# Side-chain replacements in a minibinder against a glutathione S-transferase domain protein

The target was a glutathione S-transferase domain protein from Cyanobacteriota.

Target sequence: MEAITMELLYRIAPVADVHAAKAQGYFESADLAAEGFIHCSFLHQVIGVSRRHYAGQQGLVLFSIDPAAVDCEIRVENTSGGTELYPHIYGRVPWAAVKQVYEDTYDQAGMFTLPVELR

Starting minibinder: MLEILLRLLRILAREAERAGEEERRELRIIIPRLIAVIAQHIENEEEERIVRDYIERTAPPKMARRMLRYLRFARAMWEQRRRGRGGGEEDQ

Predicted starting complex, target first:
């Protein structure tokens, strides 16, 4: 019998955007406005995303999202031509769906890294 | 196996509707996990239809819509895991 597991979704974002999301009750982003969905990752995809799309950026945090608490469609799809499918959220993320915010997201060299709790 | 899982889902959904806030919070954790297990046991289009129909018939409309939305996500996630184990570029 397979174990019952709950896959969380993860988002890299500027700390200011996460603060704004908490204050207003929902997270939204430039990609939602421009593309119609928020790009998210499964846990094993986070570091790869940080290297490809956030290289050289500072002030980024990581937060987890409970997909069962999101009130819009989530598609697991490939929109970028790679070999992996990524979760995309087609709407705002209610703050109630945010499970945890991780701020320990850089190593001594200043490279984005997984928070200790997620290793 | 599907029939048992669906009967459990119905019971938990009804309990979530009637329960106090503390138990509802627990059931909001448990119910999606059960839906994910159900998603893994759907083997064909007919079973998927049976599951969707059962949920629509047995849960209040707003709850049913939420459950069906999560079922679609859970199915897609399960399909990705199967493809990942065999390679993302592998022909079916």
């Amino acid at each position: 019998m397979e174990a019952i597991t709950m896959e969380l979704l993860y988002r890299i974002a500027p700390v200011a955007d996460v603060h704004a999301a908490k204050a207003q009750g929902y997270f939204e982003s430039a990609d939602l406005a421009a593309e119609g969905f928020i790009h998210c990752s499964f846990l094993h995809q986070v570091i790869g995303v940080s290297r490809r799309h956030y290289a050289g950026q500072q002030g980024l945090v990581l937060f987890s999202i409970d997909p069962a608490a999101v009130d819009c469609e989530i598609r697991v799809e490939n929109t970028s031509g790679g070999t992996e499918l990524y979760p995309h959220i087609y709407g705002r993320v209610p703050w109630a769906a945010v499970k945890q915010v991780y701020e320990d997201t850089y190593d001594q060299a200043g490279m984005f890294t997984l928070p200790v709790e997620l290793r | 196996m599907l029939e048992i899982l669906l009967r459990l889902l119905r019971i938990l959904a009804r309990e979530a509707e009637r329960a106090g806030e503390e138990e509802r919070r627990e059931l909001r954790i448990i119910i999606p996990r059960l839906i994910a297990v159900i998603a893994q046991h759907i083997e064909n289009e007919e079973e998927e239809r049976i599951v969707r129909d059962y949920i629509e018939r047995t849960a209040p409309p707003k709850m049913a819509r939420r459950m069906l939305r999560y079922l679609r996500f859970a199915r897609a996630m399960w399909e990705q895991r199967r493809r990942g184990r065999g390679g993302g570029e592998e022909d079916q």

Every structure and outcome below was computed, and none was measured in an experiment.

## Helix 4 and the target's strands

With F73L and G88H made together, binding to the target was predicted to be poorer. Phe73, in helix 4 of the binder, had rested against the target's Leu9, Pro67, Ile74 and Val76, a nonpolar patch formed mostly by strands. Gly88, farther along the helix, had no lasting contact. The variant could not be placed reliably on the target, and the loss could not be assigned to either replacement. The starting design remained the running best.

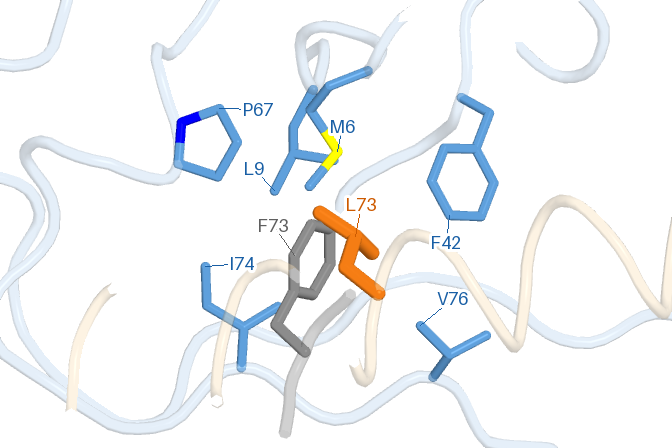
F73L is shown with the old side chain in gray, the new one in orange, and target residues including Leu9, Pro67, Ile74 and Val76 in blue. Here and below, any dashes link polar atoms that lie close in one sampled model; the text follows the consensus of the predictions, so the two can differ.

For predicted binding, F73V was harmful. Valine is nonpolar, but it is much shorter than phenylalanine and less favorable in a helix. No dependable bound arrangement emerged, possibly because it could not span the patch that the ring had covered.

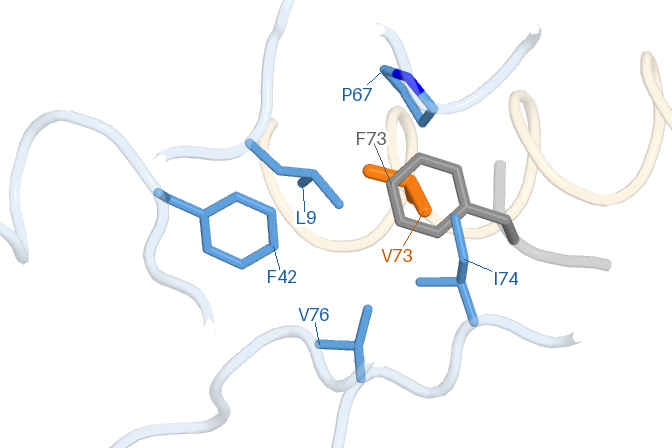
F73V is shown with target residues Leu9, Phe42, Pro67, Ile74 and Val76.

The next variant carried F73M, and the prediction was reduced binding. Methionine comes closer to phenylalanine in size, yet the binder's placement was again uncertain. A flexible chain may be a poor substitute for a flat, rigid ring against the target's Pro67 and Ile74.

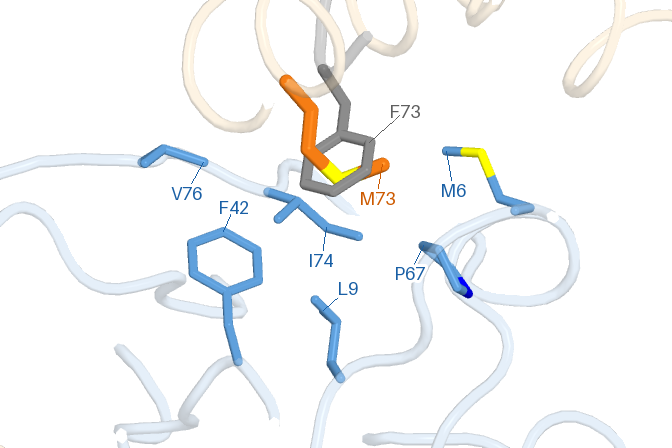
F73M is shown among the target's Met6, Leu9, Pro67, Ile74 and Val76.

When F73L was made alone, binding was expected to be poorer. The contacts of Phe73 gave way to an unresolved interface, so G88H was not needed to produce a loss. The results for leucine, valine and methionine suggested that nonpolar character alone was insufficient here, and Phe73 was retained.

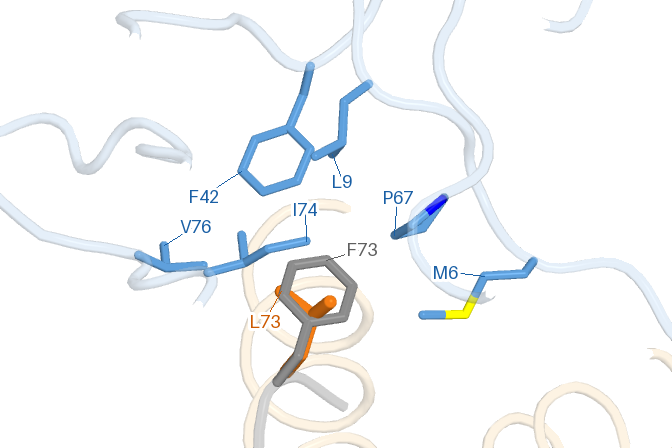
F73L is shown beside the target's Leu9, Phe42, Pro67, Ile74 and Val76.

## Helix 2 and the target's N-terminal loop

For modelled binding, Q40T was inconsequential. Gln40, in binder helix 2, had only grazed the target's Glu2, and the shorter threonine made no persistent contact. The binder shifted on the target, but there had apparently been little at this position to lose. The replacement was not carried forward.

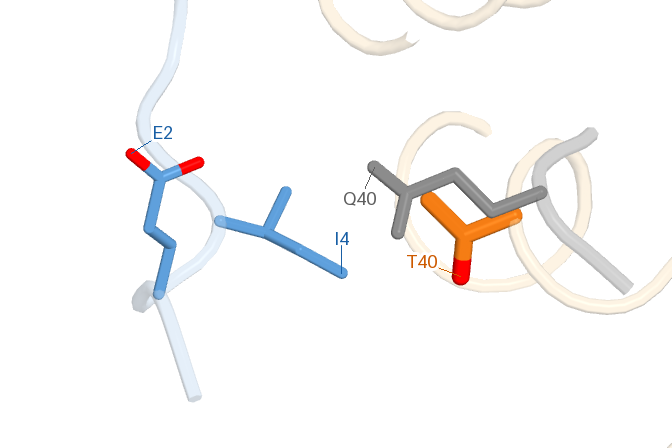
Q40T is shown with target residues Glu2 and Ile4.

## Along the face of helix 4

R69E was examined next and was predicted to enhance binding greatly. Arg69, in binder helix 4, had lain against the target's loop residues Asp71 and Cys72, whereas the glutamate lay against the target's Glu73. Neighboring negative charges are normally unfavorable, so the local contacts did not explain the gain.

The binder also moved. Its Arg33 left the target's Met6, formed a salt bridge with Asp66 and met Ala68, while its Ala36 settled against Met6. A salt bridge between binder Arg81 and target Glu7 was lost. The benefit may have come from this repositioning as a whole. The R69E variant became the running best.

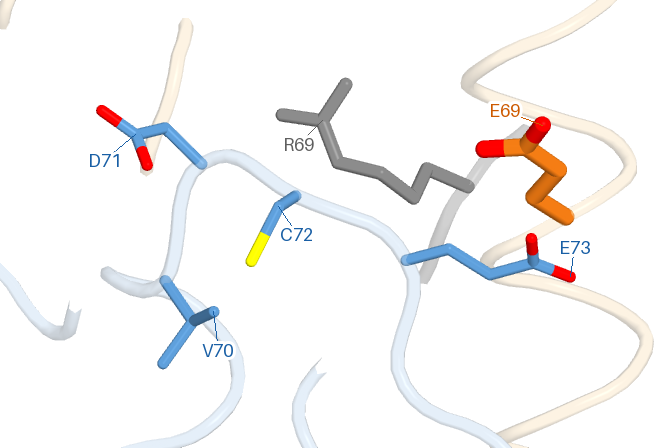
R69E is shown with the target's Val70, Asp71, Cys72 and Glu73.

With M77Y added, binding was predicted to be better. Met77 of binder helix 4 had contacted the target's Met6, Glu7 and Phe42. Tyrosine preserved those contacts and added a hydrogen bond to the backbone of Glu7. Elsewhere, binder Gln40 gained a hydrogen bond to the backbone of target Ala3, and binder Arg81 recovered its salt bridge with Glu7. A ring tipped with a hydroxyl plausibly suited this site, where nonpolar side chains adjoin accessible loop backbone. M77Y joined R69E in the running best.

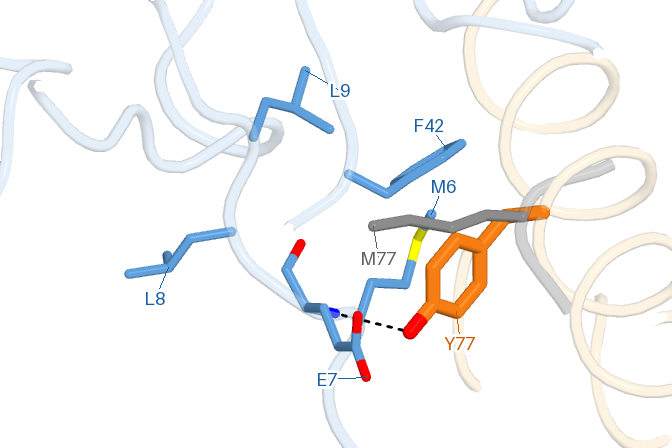
M77Y is shown with target residues Met6, Glu7, Leu9 and Phe42.

For computed binding, the pair Y70F and G84R made little difference. Both positions lie in binder helix 4. Without its hydroxyl, residue 70 lost a hydrogen bond to the backbone of target Ala68, but the ring stayed against Pro67 and Ala68 and also met Met6. Arg84 reached the target's His44, where glycine had made no stable contact, and binder Ile29 met Ala68. These changes may have been individually minor or may have cancelled. Neither replacement was kept from this variant.

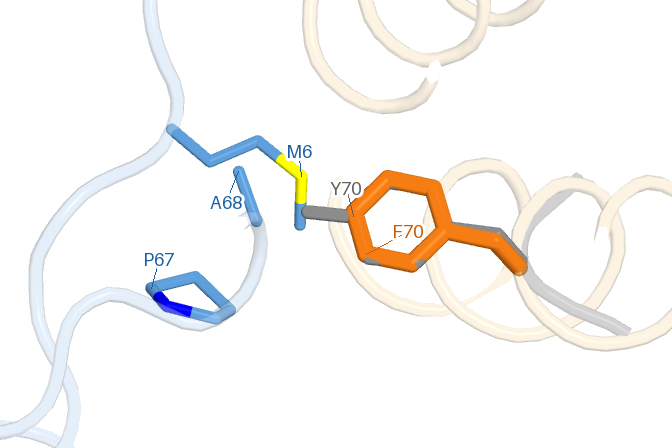
Y70F is shown with the target's Met6, Pro67 and Ala68.

Y77Q was then combined with Q80V, and the prediction was sharply reduced binding. Gln77 kept the same target partners as tyrosine, including the backbone hydrogen bond to Glu7. One helical turn away, Val80 exchanged the hydrogen bond from Gln80 to the backbone of target Leu85 for contact with Phe42. Binder Trp78 lost touch with target Met6, while binder Arg81 leaned against Glu7. Loss of the aromatic surface or a β-branched valine in the helix could have been responsible, but the two were not separated. The running best was unchanged.

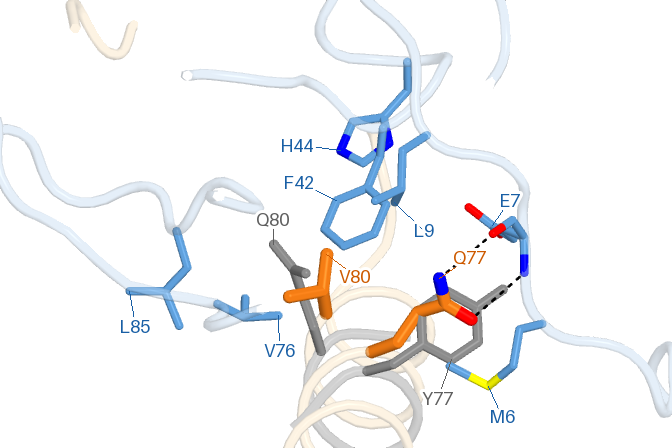
Y77Q and Q80V are shown with target residues including Met6, Glu7, Phe42 and Leu85.

When V37H and Y77M were made together, binding was expected to be poorer. In binder helix 2, His37 reached the target's Ile4, whereas Val37 had no regular partner in the running best. Met77 still touched the target's Glu7 and Phe42 but lacked the Met6 contact and the backbone hydrogen bond. Binder Phe73 gained contact with target Leu9, and binder Gln40 lost its bond to Ala3. The decline was consistent with undoing M77Y, although the histidine may have contributed. The variant was set aside.

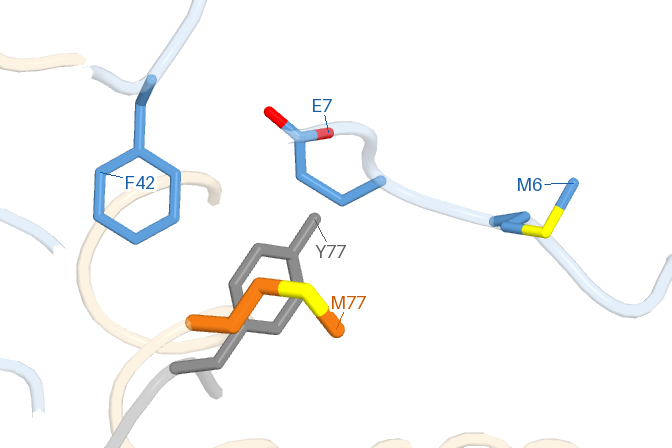
Y77M is shown with the target's Met6, Glu7 and Phe42.

For predicted binding, F73E together with D91S was very harmful. In the running best, Phe73 lay against the target's Met6, Pro67, Ile74 and Val76. Asp91, in a binder loop, formed a hydrogen bond to target Thr83 and sat near the like charge of Glu84. The variant had no reliable placement and was dropped. A carboxylate on the nonpolar patch seemed the likelier cause, given the earlier sensitivity of position 73, but D91S could not be excluded.

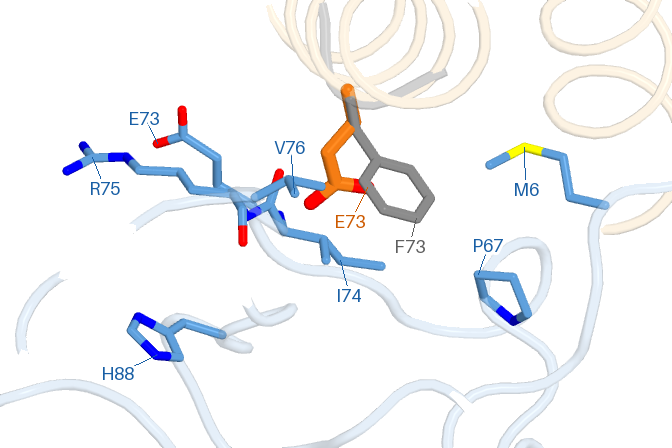
F73E is shown with the variant overlaid on the earlier design's pose, near target residues Met6, Pro67, Glu73, Ile74 and Val76.

The next variant paired Q80L with G84R and was predicted to enhance binding. Leu80 gave up the hydrogen bond to the backbone of target Leu85 and nestled against Phe42. Arg84, replacing a glycine with no lasting contact, formed a salt bridge with target Glu7 and lay alongside His44. Leucine suits both a helix and an aromatic neighbor, and arginine has the length to reach a distant carboxylate, so either could have helped. Both were carried forward with R69E and M77Y.

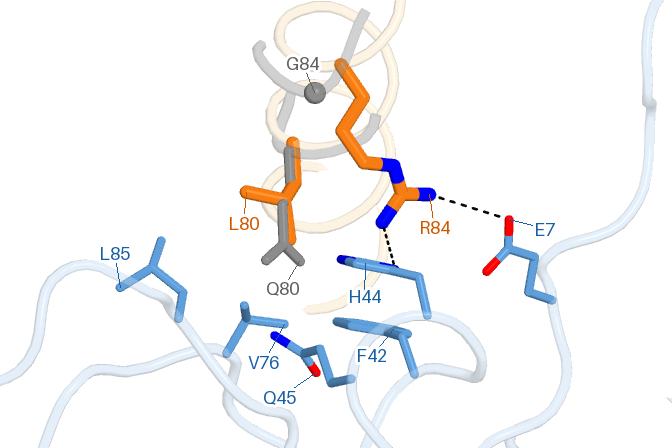
Q80L and G84R are shown with target residues including Glu7, Phe42, His44 and Leu85.

With Y70F made alone on this new running best, modelled binding was comparable. The ring kept its contacts with the target's Met6, Pro67 and Ala68 and lost only the hydrogen bond to the Ala68 backbone, which therefore appeared dispensable. Tyr70 stayed. The result also hinted that G84R had added little when paired with Y70F, and that the later gain involved Q80L, although the backgrounds differed.

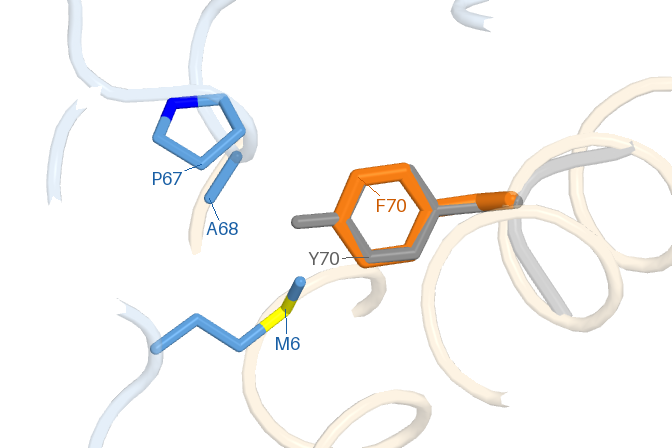
Y70F is shown beside target residues Met6, Pro67 and Ala68.

For computed binding, R66E combined with F73K was strongly detrimental. Arg66, in binder helix 4, had rested on the target's Asp71 and formed a hydrogen bond to its backbone. Glutamate there could repel that aspartate, while lysine at binder position 73 would bring a charge to the nonpolar patch. The variant's bound position was too uncertain to support either explanation directly, and neither replacement was adopted.

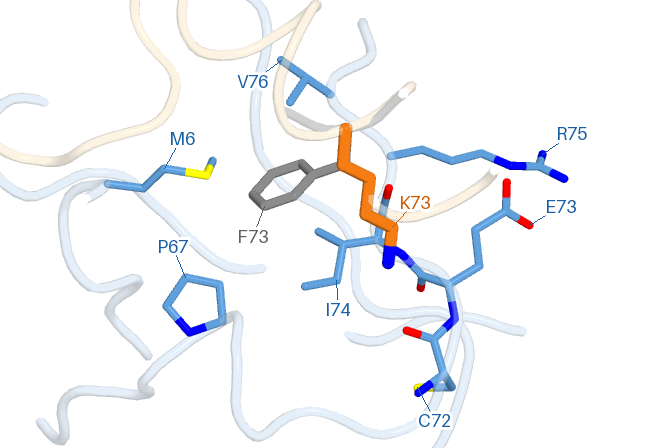
F73K is shown with the variant superimposed on the earlier design's pose, near the target's Met6, Pro67, Ile74 and Val76.

## Helices 2 and 4 across the binding site

R33H and R84L were examined together, and the prediction was reduced binding. In binder helix 2, His33 kept contact with target Ala68 but lost the salt bridge to Asp66. In helix 4, Leu84 could not pair with target Glu7 and only brushed His44. Binder Tyr70 also lost its hydrogen bond to Ala68. Weaker charge pairing with the acidic target was a plausible cause, though the share of each replacement was unresolved. The running best stood.

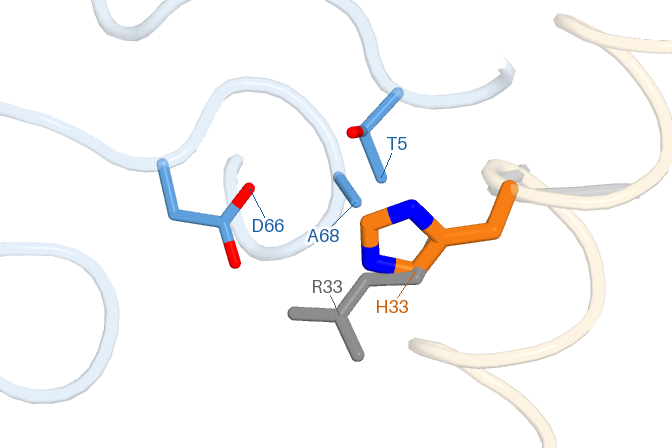
R33H is shown with target residues Thr5, Asp66 and Ala68.

When F73R was made, binding was predicted to be far poorer. Arginine is large and ends in a flat group, but that group is charged and costly to remove from water. It presumably could not replace the phenyl ring against the target's Met6, Pro67, Ile74 and Val76. No well-defined complex was obtained, and the variant was discarded.

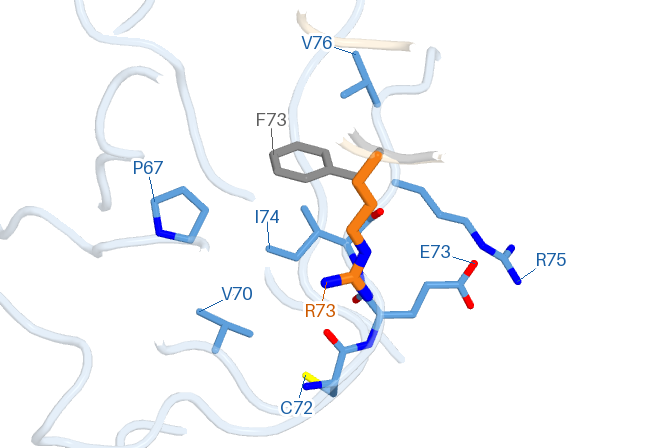
F73R is shown with the variant overlaid on the earlier design's pose, near the target's Pro67, Glu73, Ile74 and Val76.

For modelled binding, R33N was of little consequence. Asn33 lost the salt bridge to target Asp66 and only skimmed Ala68. Meanwhile, binder Ile29 met Ala68 and binder Arg85 formed a salt bridge with target Glu2. The Asp66 pairing thus seemed either minor or replaceable. This pointed toward R84L as the source of the loss seen with R33H, although histidine and asparagine need not behave alike. Arg33 was retained.

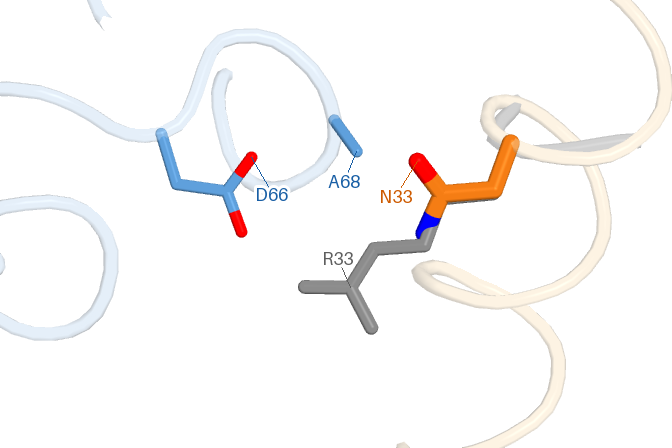
R33N is shown with the target's Asp66 and Ala68.

F73V was examined again, now on the running best, and was predicted to reduce binding greatly. As in the starting design, the binder could not be positioned with confidence once valine replaced the ring. The contacts gained along helix 4 apparently did not compensate for poorer coverage of the target's Met6, Pro67, Ile74 and Val76.

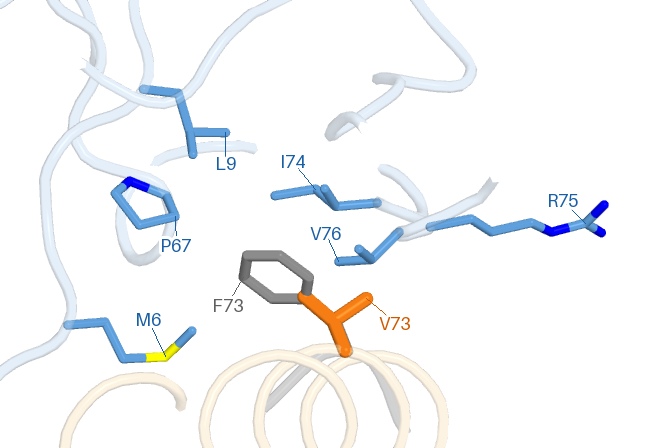
F73V is shown with the variant superimposed on the earlier design's pose, near target residues Met6, Leu9, Pro67, Ile74 and Val76.

## The interface as a whole

The best design overall carried R69E, M77Y, Q80L and G84R. Its predicted binding was far better than that of the starting design, and its interface was modelled with confidence.

Final minibinder: MLEILLRLLRILAREAERAGEEERRELRIIIPRLIAVIAQHIENEEEERIVRDYIERTAPPKMARRMLEYLRFARAYWELRRRRRGGGEEDQ

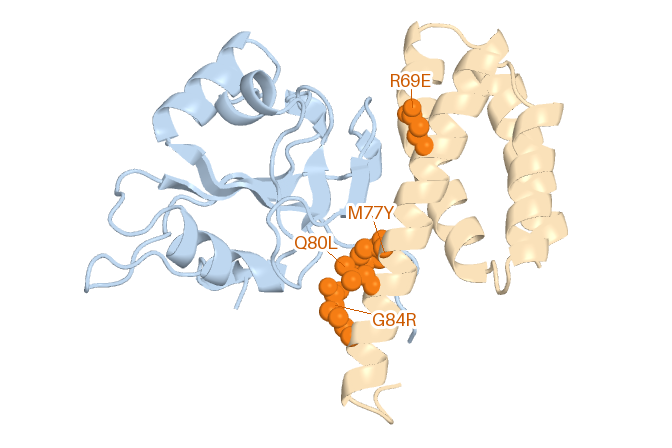
The final complex is shown with the target in pale blue, the binder in pale orange, and the side chains from R69E, M77Y, Q80L and G84R as orange spheres.

The predictions favored a binder that presented aromatic rings from helix 4 to the target's nonpolar surface. Phe73, against the target's Met6, Pro67, Ile74 and Val76, was the clearest requirement. Binder position 77 favored tyrosine, which combined packing with a hydrogen bond to the backbone of target Glu7, whereas position 70 accepted either tyrosine or phenylalanine.

Around this core, the predictions favored glutamate over arginine at binder position 69, for reasons its contacts left unclear. They also favored Leu80 and Arg84 as a pair, the first against target Phe42 and the second reaching Glu7 and His44. Helix 2 appeared more tolerant, accepting asparagine at position 33 and, in the starting design, threonine at position 40.

The changes to avoid were chiefly at binder position 73, where every variant with an aliphatic or charged side chain had poorer predicted binding. The predictions also disfavored giving up Tyr77 or Arg84, although that evidence came from paired replacements.